Minibinder design against a C-type lysozyme inhibitor domain

A phenylalanine on a target strand stood out at this site, touched by both a strand and a helix of the 72-residue starting minibinder. The target was a C-type lysozyme inhibitor domain-containing protein from Alphaproteobacteria. All structures and binding outcomes here were computed, and none was measured.

Target sequence: MMRTAAACLALFALAAPAQAQTSFFLGLPISGDADRKLVRYDCEGAESFDVEYVNAAPNFLAFVPYDGQTYLMATVLSGSGARYAAANLVWWNKGTDAELYDLTQGEDAPPILTCSEHIQTP

Starting binder: GSSMAPVKAELRKAPDDDNYAEIIFRVDDNPSPEELRNVFEYLKQLFKYLGVDDAELAKALKAIYEKLLKSQ

Here is the predicted structure of the unmutated complex.
Amino acid sequence: MMRTAAACLALFALAAPAQAQTSFFLGLPISGDADRKLVRYDCEGAESFDVEYVNAAPNFLAFVPYDGQTYLMATVLSGSGARYAAANLVWWNKGTDAELYDLTQGEDAPPILTCSEHIQTP
Amino acid sequence: GSSMAPVKAELRKAPDDDNYAEIIFRVDDNPSPEELRNVFEYLKQLFKYLGVDDAELAKALKAIYEKLLKSQ
Repeated sequence: MMRTAAACLALFALAAPAQAQTSFFLGLPISGDADRKLVRYDCEGAESFDVEYVNAAPNFLAFVPYDGQTYLMATVLSGSGARYAAANLVWWNKGTDAELYDLTQGEDAPPILTCSEHIQTP
Repeated sequence: GSSMAPVKAELRKAPDDDNYAEIIFRVDDNPSPEELRNVFEYLKQLFKYLGVDDAELAKALKAIYEKLLKSQ
């Protein structure tokens, strides 16, 4: 329901509050216990960021920050390592190394991020 | 925001069932036609990866679209 008063004020033509949003819910069945792991990555030419991995079999997910947004990615079939995909992006985790690919750049394009797991010594 | 990820997602435990997790997606109200298309392409691809069949996918996208229309 939208009710607009004709007396809008130019003095308060500032942006509306931080974006109004509509929420949706997706339920995921879990086989056994879910496991959540937060991993920090150092990437060439970019600020470090955290990826949250959620292992909630049969669903294996990664929350990957990129370009000011967090992408929820689902695992896809991979010959080596773990690949997580959403939109045109693929996050490929190979042990402690990981790469982010933009599929719109073609099969032979280098990754748009090259990262390694941040390892902090006590 | 980025046109590549027009939704924000967070995971939380379902309140009533330990065998169930809930993902909350948030989409900005009043999206432009291009933004709406990007949201739907993102969700379509993601739901396919999660194993949602075509009939369920069509129903989910229709429900999201109708909810976004009502939020205007």

That phenylalanine was target Phe24. The binder's second strand and flanking loops paired with the target backbone from Ala20 to Ile30, while its first helix lay against target Leu72 and Ala87. This design served as the initial lead.

Changing binder Asn19 to Gly and Glu22 to Ile gave a poorer predicted binder. Asn19 had made a backbone hydrogen bond with target Ile30, while Glu22 only grazed target Phe25 and Leu26. Glycine may have loosened the end of the pairing, but the variant had no reliable pose to inspect.

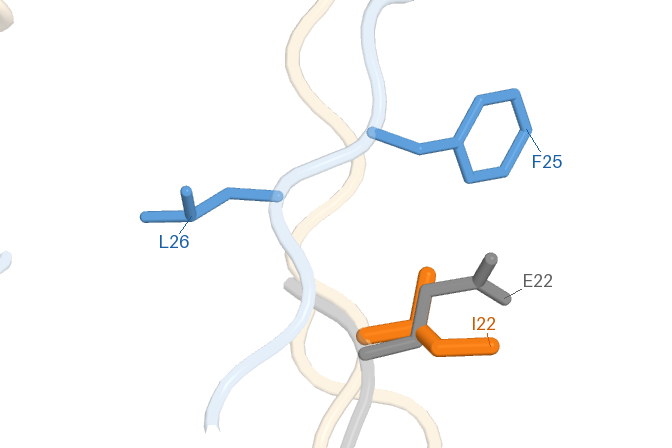
Binder Glu22 to Ile, overlaid on the earlier pose near target Phe25 and Leu26, with the old side chain gray, the new orange and target residues blue. Here and below, any dashes link polar atoms that lie close in one sampled model; the discussion ignores those that don't recur across predictions.

With binder Phe25 changed to Lys, the modelled interaction got weaker. The ring had rested against target Phe24, Leu26 and Leu72, and the variant could not be placed with confidence. This hydrophobic patch probably could not accommodate a charge in place of the ring.

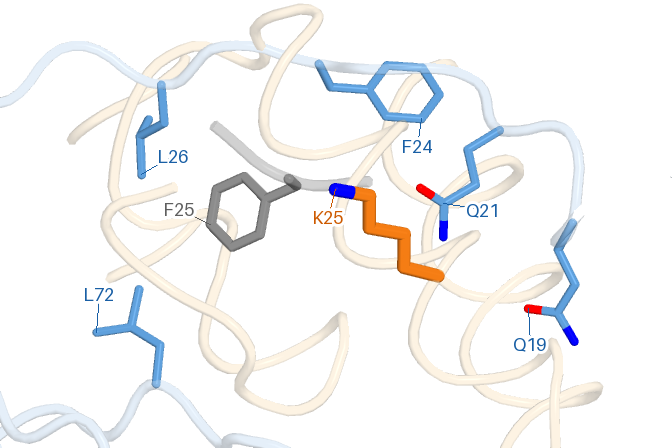
Binder Phe25 to Lys, overlaid on the earlier pose near target Phe24, Leu26 and Leu72.

A variant combining Ile23 to Leu, Tyr42 to His and Leu46 to Met ranked worse. All three original binder residues had touched target Leu72, the tyrosine through a hydrogen bond to its backbone. Disturbing that cluster may explain why no dependable pose emerged.

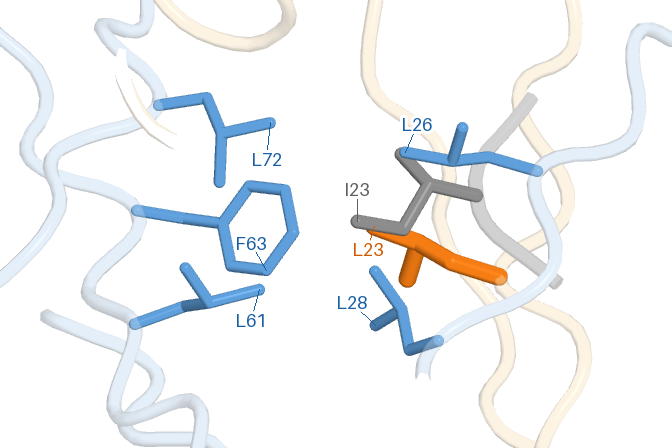
Binder Ile23 to Leu among target Leu26, Leu28, Leu61, Phe63 and Leu72.

Together, binder Ala9 to Leu, Tyr20 to Leu and Ile64 to Met were predicted to be harmless. Each kept its target partners, and Leu9 also reached target Phe63, but binder Phe25 lost its packing with target Leu26. Gains and losses may have cancelled, and the current lead stayed.

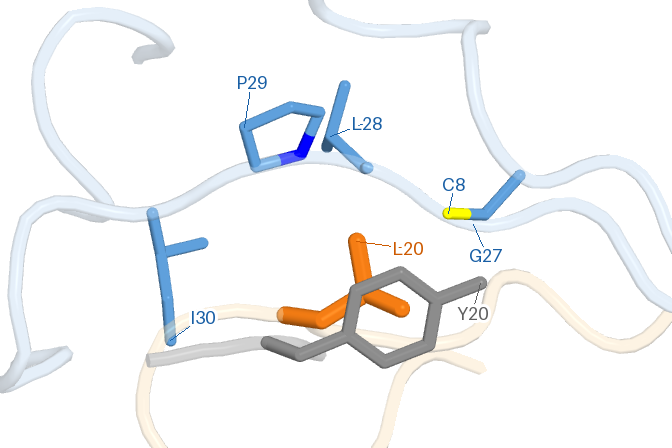
Binder Tyr20 to Leu near target Gly27 to Ile30, with the old binder overlaid on the new pose.

Changing binder Tyr20 to Phe, Phe25 to Tyr and Asp29 to Ser was expected to give a weaker binder. Asp29 had hydrogen-bonded to target Ala20 and Thr22, and Phe25 had occupied the hydrophobic patch. A shortened polar side chain or a buried hydroxyl could have been costly, though the new pose was too uncertain to tell.

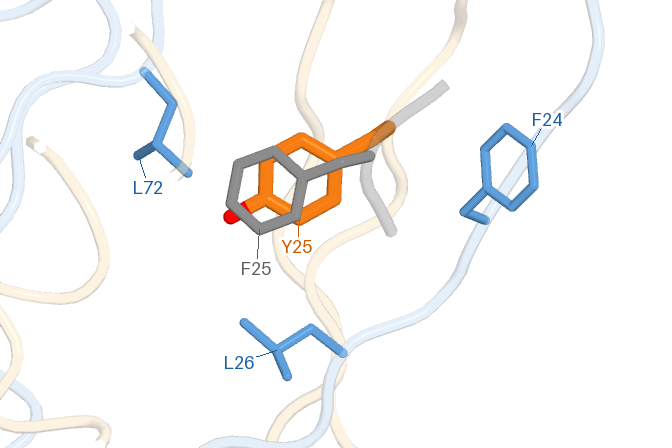
Binder Phe25 to Tyr beside target Phe24, Leu26 and Leu72.

Binder Arg26 to Gln, Asp28 to Tyr and Leu46 to Gln were jointly predicted to be harmful. Arg26 and Asp28 had hydrogen-bonded to target Ser23 and Gln21, respectively, and Leu46 had covered target Leu72. No trustworthy pose remained, so polar and hydrophobic losses were both plausible.

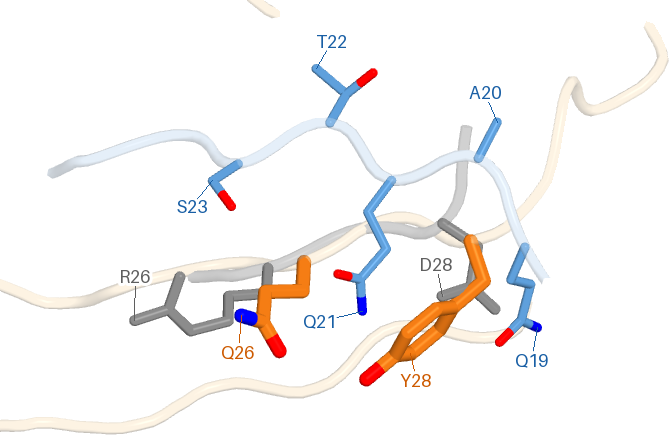
Binder Asp28 to Tyr and Arg26 to Gln along target Gln19 to Ser23.

The variant with binder Ala5 to Ile and Ile23 to Leu ranked about the same and was not kept. Ile5 reached target Ala87, while binder Arg26 lost its bond to target Ser23. Leu23 preserved the backbone pairing and the packing against target Leu26, Leu28 and Leu72, suggesting that the earlier setback involving this change owed more to His42 or Met46.

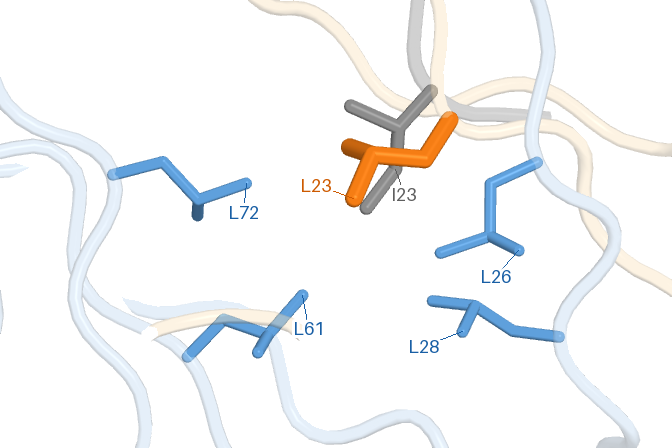
Binder Ile23 to Leu among target Leu26, Leu28, Leu61 and Leu72.

Binder Ala9 to Gly, Arg12 to Thr and Ile23 to Leu left the modelled interaction essentially unchanged. Binder positions 9 and 25 lost their packing with target Leu72, and position 12 gave up a marginal contact with target Phe25. The contacts did not explain this tolerance, and the current lead stayed.

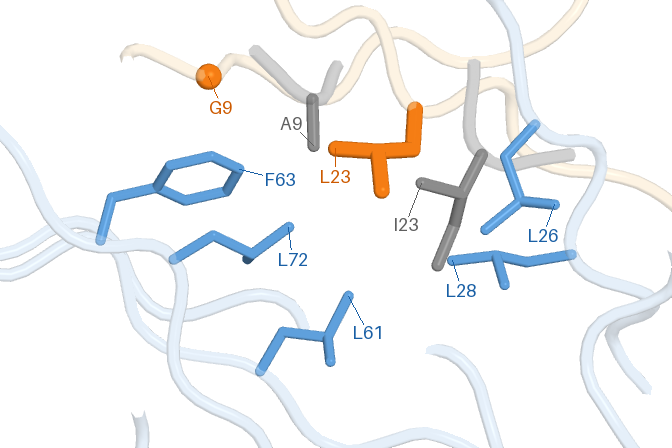
Binder Ile23 to Leu and Ala9 to Gly near target Leu26, Leu28, Phe63 and Leu72.

A poorer predicted binder came from Glu22 to Ile, Leu50 to Asn and Ile64 to Trp. Binder Ile64 had leaned on target Phe24, and Leu50 had skimmed target Leu26 and Leu61. Tryptophan may have crowded the ring, or asparagine may have suited its nonpolar neighbours poorly, but no credible pose was available to check.

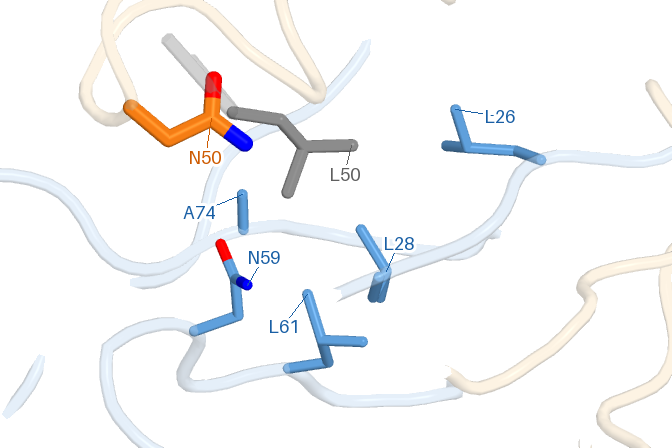
Binder Leu50 to Asn, overlaid on the earlier pose near target Leu26, Asn59, Leu61 and Ala74.

On its own, binder Ala63 to Ser was predicted to be harmless. Neither side chain touched the target consistently, which fitted that result, and the change was not carried forward.

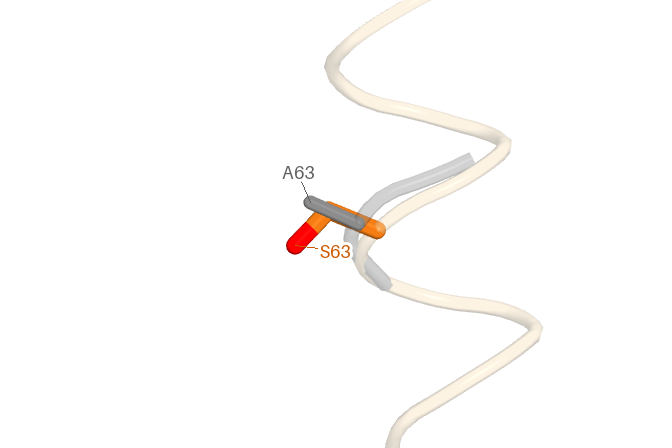
Binder Ala63 to Ser, with no target residue close enough to draw.

With binder Met4 to Leu and Tyr20 to Glu, the modelled interaction got far stronger. Met4 had only brushed target Tyr71, whereas Leu4 nestled against target Tyr66 and Leu89. Nearby, binder Val7 gained backbone hydrogen bonds with target Gln69 and Thr70. Glu20 lost the tyrosine's packing on target Gly27 and Leu28, so anchoring of the binder's first strand seemed the likelier cause, although neither change was tested alone. This variant became the current lead.

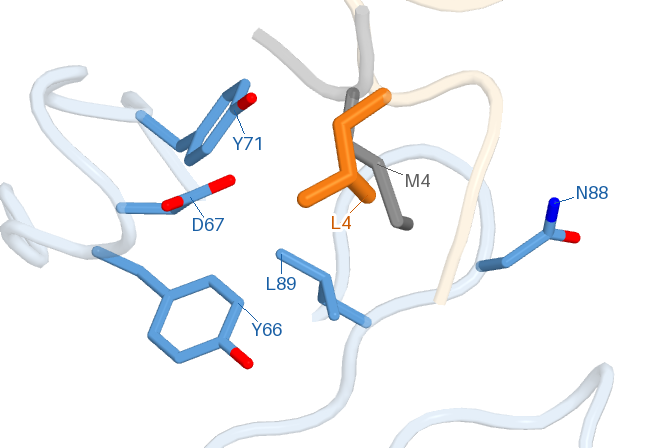
Binder Met4 to Leu beside target Tyr66, Tyr71 and Leu89.

Against that lead, binder Ala5 to Gln with Leu46 to Arg ranked far worse. The Ala5 backbone had bonded to target Tyr71, and Leu46 had sat against target Leu72 and Met73. The pose became unreliable, possibly because arginine brought a charge into a hydrophobic contact.

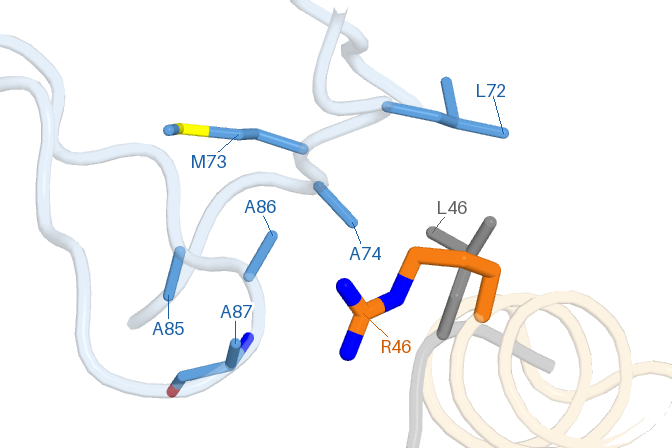
Binder Leu46 to Arg near target Leu72, Met73, Ala74 and Ala86.

Changing Asp16 to Lys produced a better predicted binder, which became the current lead. Neither residue in this binder loop held a steady target contact. Elsewhere, binder Glu20 and Ile24 gained packing with target Gly27 and Ser23, respectively, while binder Leu11 left target Val54. The charge reversal may have acted indirectly, but the contacts gave no clear reason.

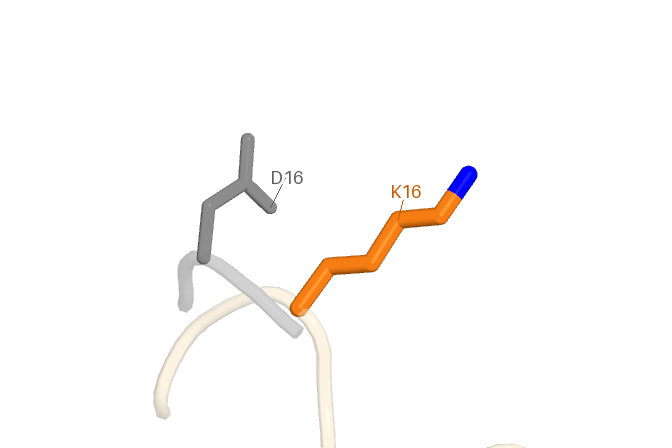
Binder Asp16 to Lys, with the old binder overlaid on the new pose and no target residue close enough to draw.

The variant carrying Arg26 to Asn and Ala63 to Ser was expected to be a far weaker binder. Binder Asn26 still touched target Gln21 and added a hydrogen bond to target Ser23, while Ser63 made no lasting contact. Target Phe24 exchanged binder Leu43 for Leu68 as a partner. These shifts did not explain so large a drop, though Ser63's earlier neutrality pointed toward the replacement of arginine.

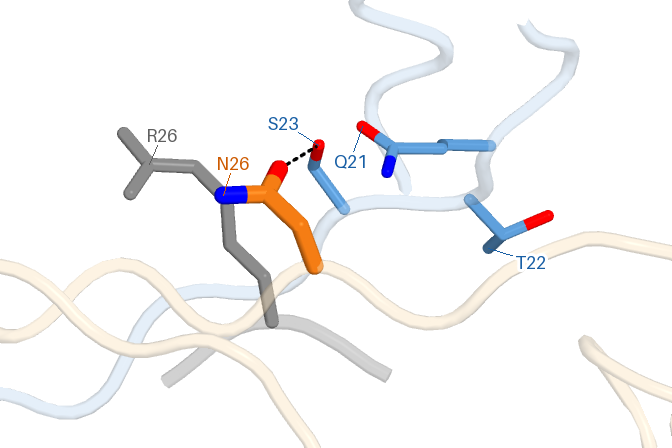
Binder Arg26 to Asn beside target Gln21, Thr22 and Ser23.

Binder Ala21 to Leu, Gly51 to His and Ala60 to Phe were predicted to be helpful, and all entered the current lead. Leu21 kept its backbone bond and extended its packing from target Ile30 to Leu28 and Val54. From previously unengaged positions, His51 met target Pro58 and Asn59, and Phe60 lay across target Phe24, Phe25 and Leu26. The larger side chains probably filled unused space, but their contributions could not be separated.

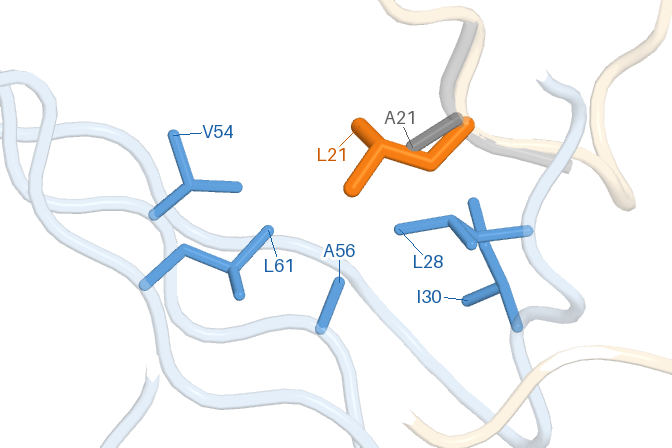
Binder Ala21 to Leu near target Leu28, Ile30 and Val54.

After binder Pro6 to Ala and Glu56 to Asn, the modelled interaction got weaker. Position 6 still only grazed target Gln69, and Asn56 gained a hydrogen bond to the backbone of target Gly27. However, binder Val7 lost its pairing with target Thr70, and binder Leu21 lost packing with target Leu28 and Ile30. Proline's rigidity may have helped position the first strand.

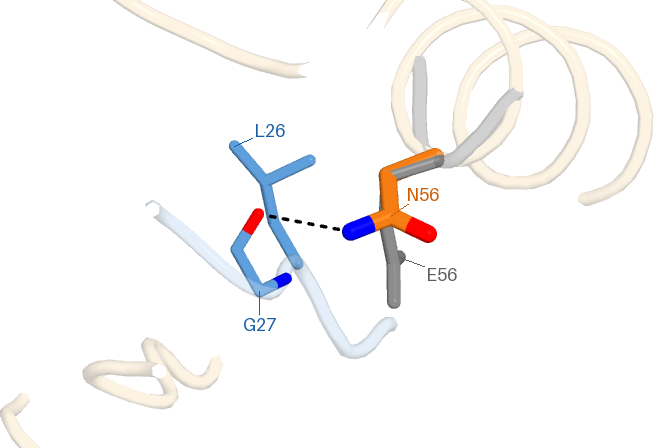
Binder Glu56 to Asn beside target Leu26 and Gly27.

The best design overall carried Met4 to Leu, Asp16 to Lys, Tyr20 to Glu, Ala21 to Leu, Gly51 to His and Ala60 to Phe. It ranked far better than the start, and its interface was predicted with confidence.

Final binder: GSSLAPVKAELRKAPKDDNELEIIFRVDDNPSPEELRNVFEYLKQLFKYLHVDDAELAKFLKAIYEKLLKSQ

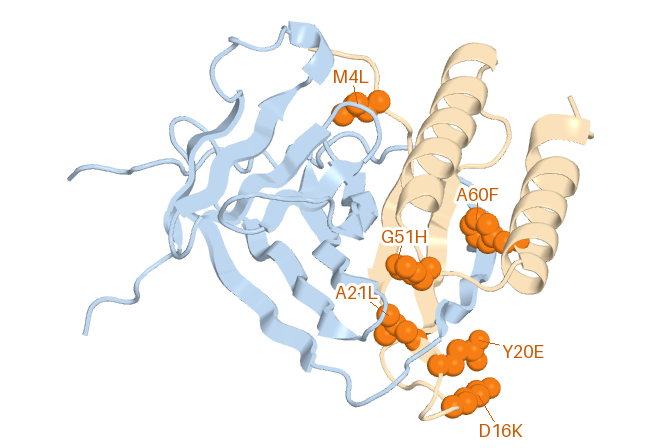
The whole final complex, with the target pale blue, the binder pale orange and side chains that differ from the start as orange spheres.

The predictions favored backbone pairing along two target strands: binder residues 21 to 29 against target Ala20 to Leu28, and binder Val7 and Ala9 against target Thr70. Around this pairing they favored hydrophobic side chains, with Leu21, Ile or Leu at 23, Phe25 and Leu46 covering the patch of target Leu26, Leu28 and Leu72. The better-ranked designs also set Leu4 against target Tyr66 and Leu89, Phe60 against target Phe24, and His51 against target Pro58 and Asn59, with Lys16 in a loop off the interface. They retained binder Pro6 and the hydrogen-bonding Arg26, Asp28, Asp29 and Tyr42.

The clearest thing to avoid was lysine at binder position 25. Polar or charged residues at 46, shorter amides at 26, isoleucine at 22 and tryptophan at 64 also appeared only in poorer predicted binders, though always alongside other changes.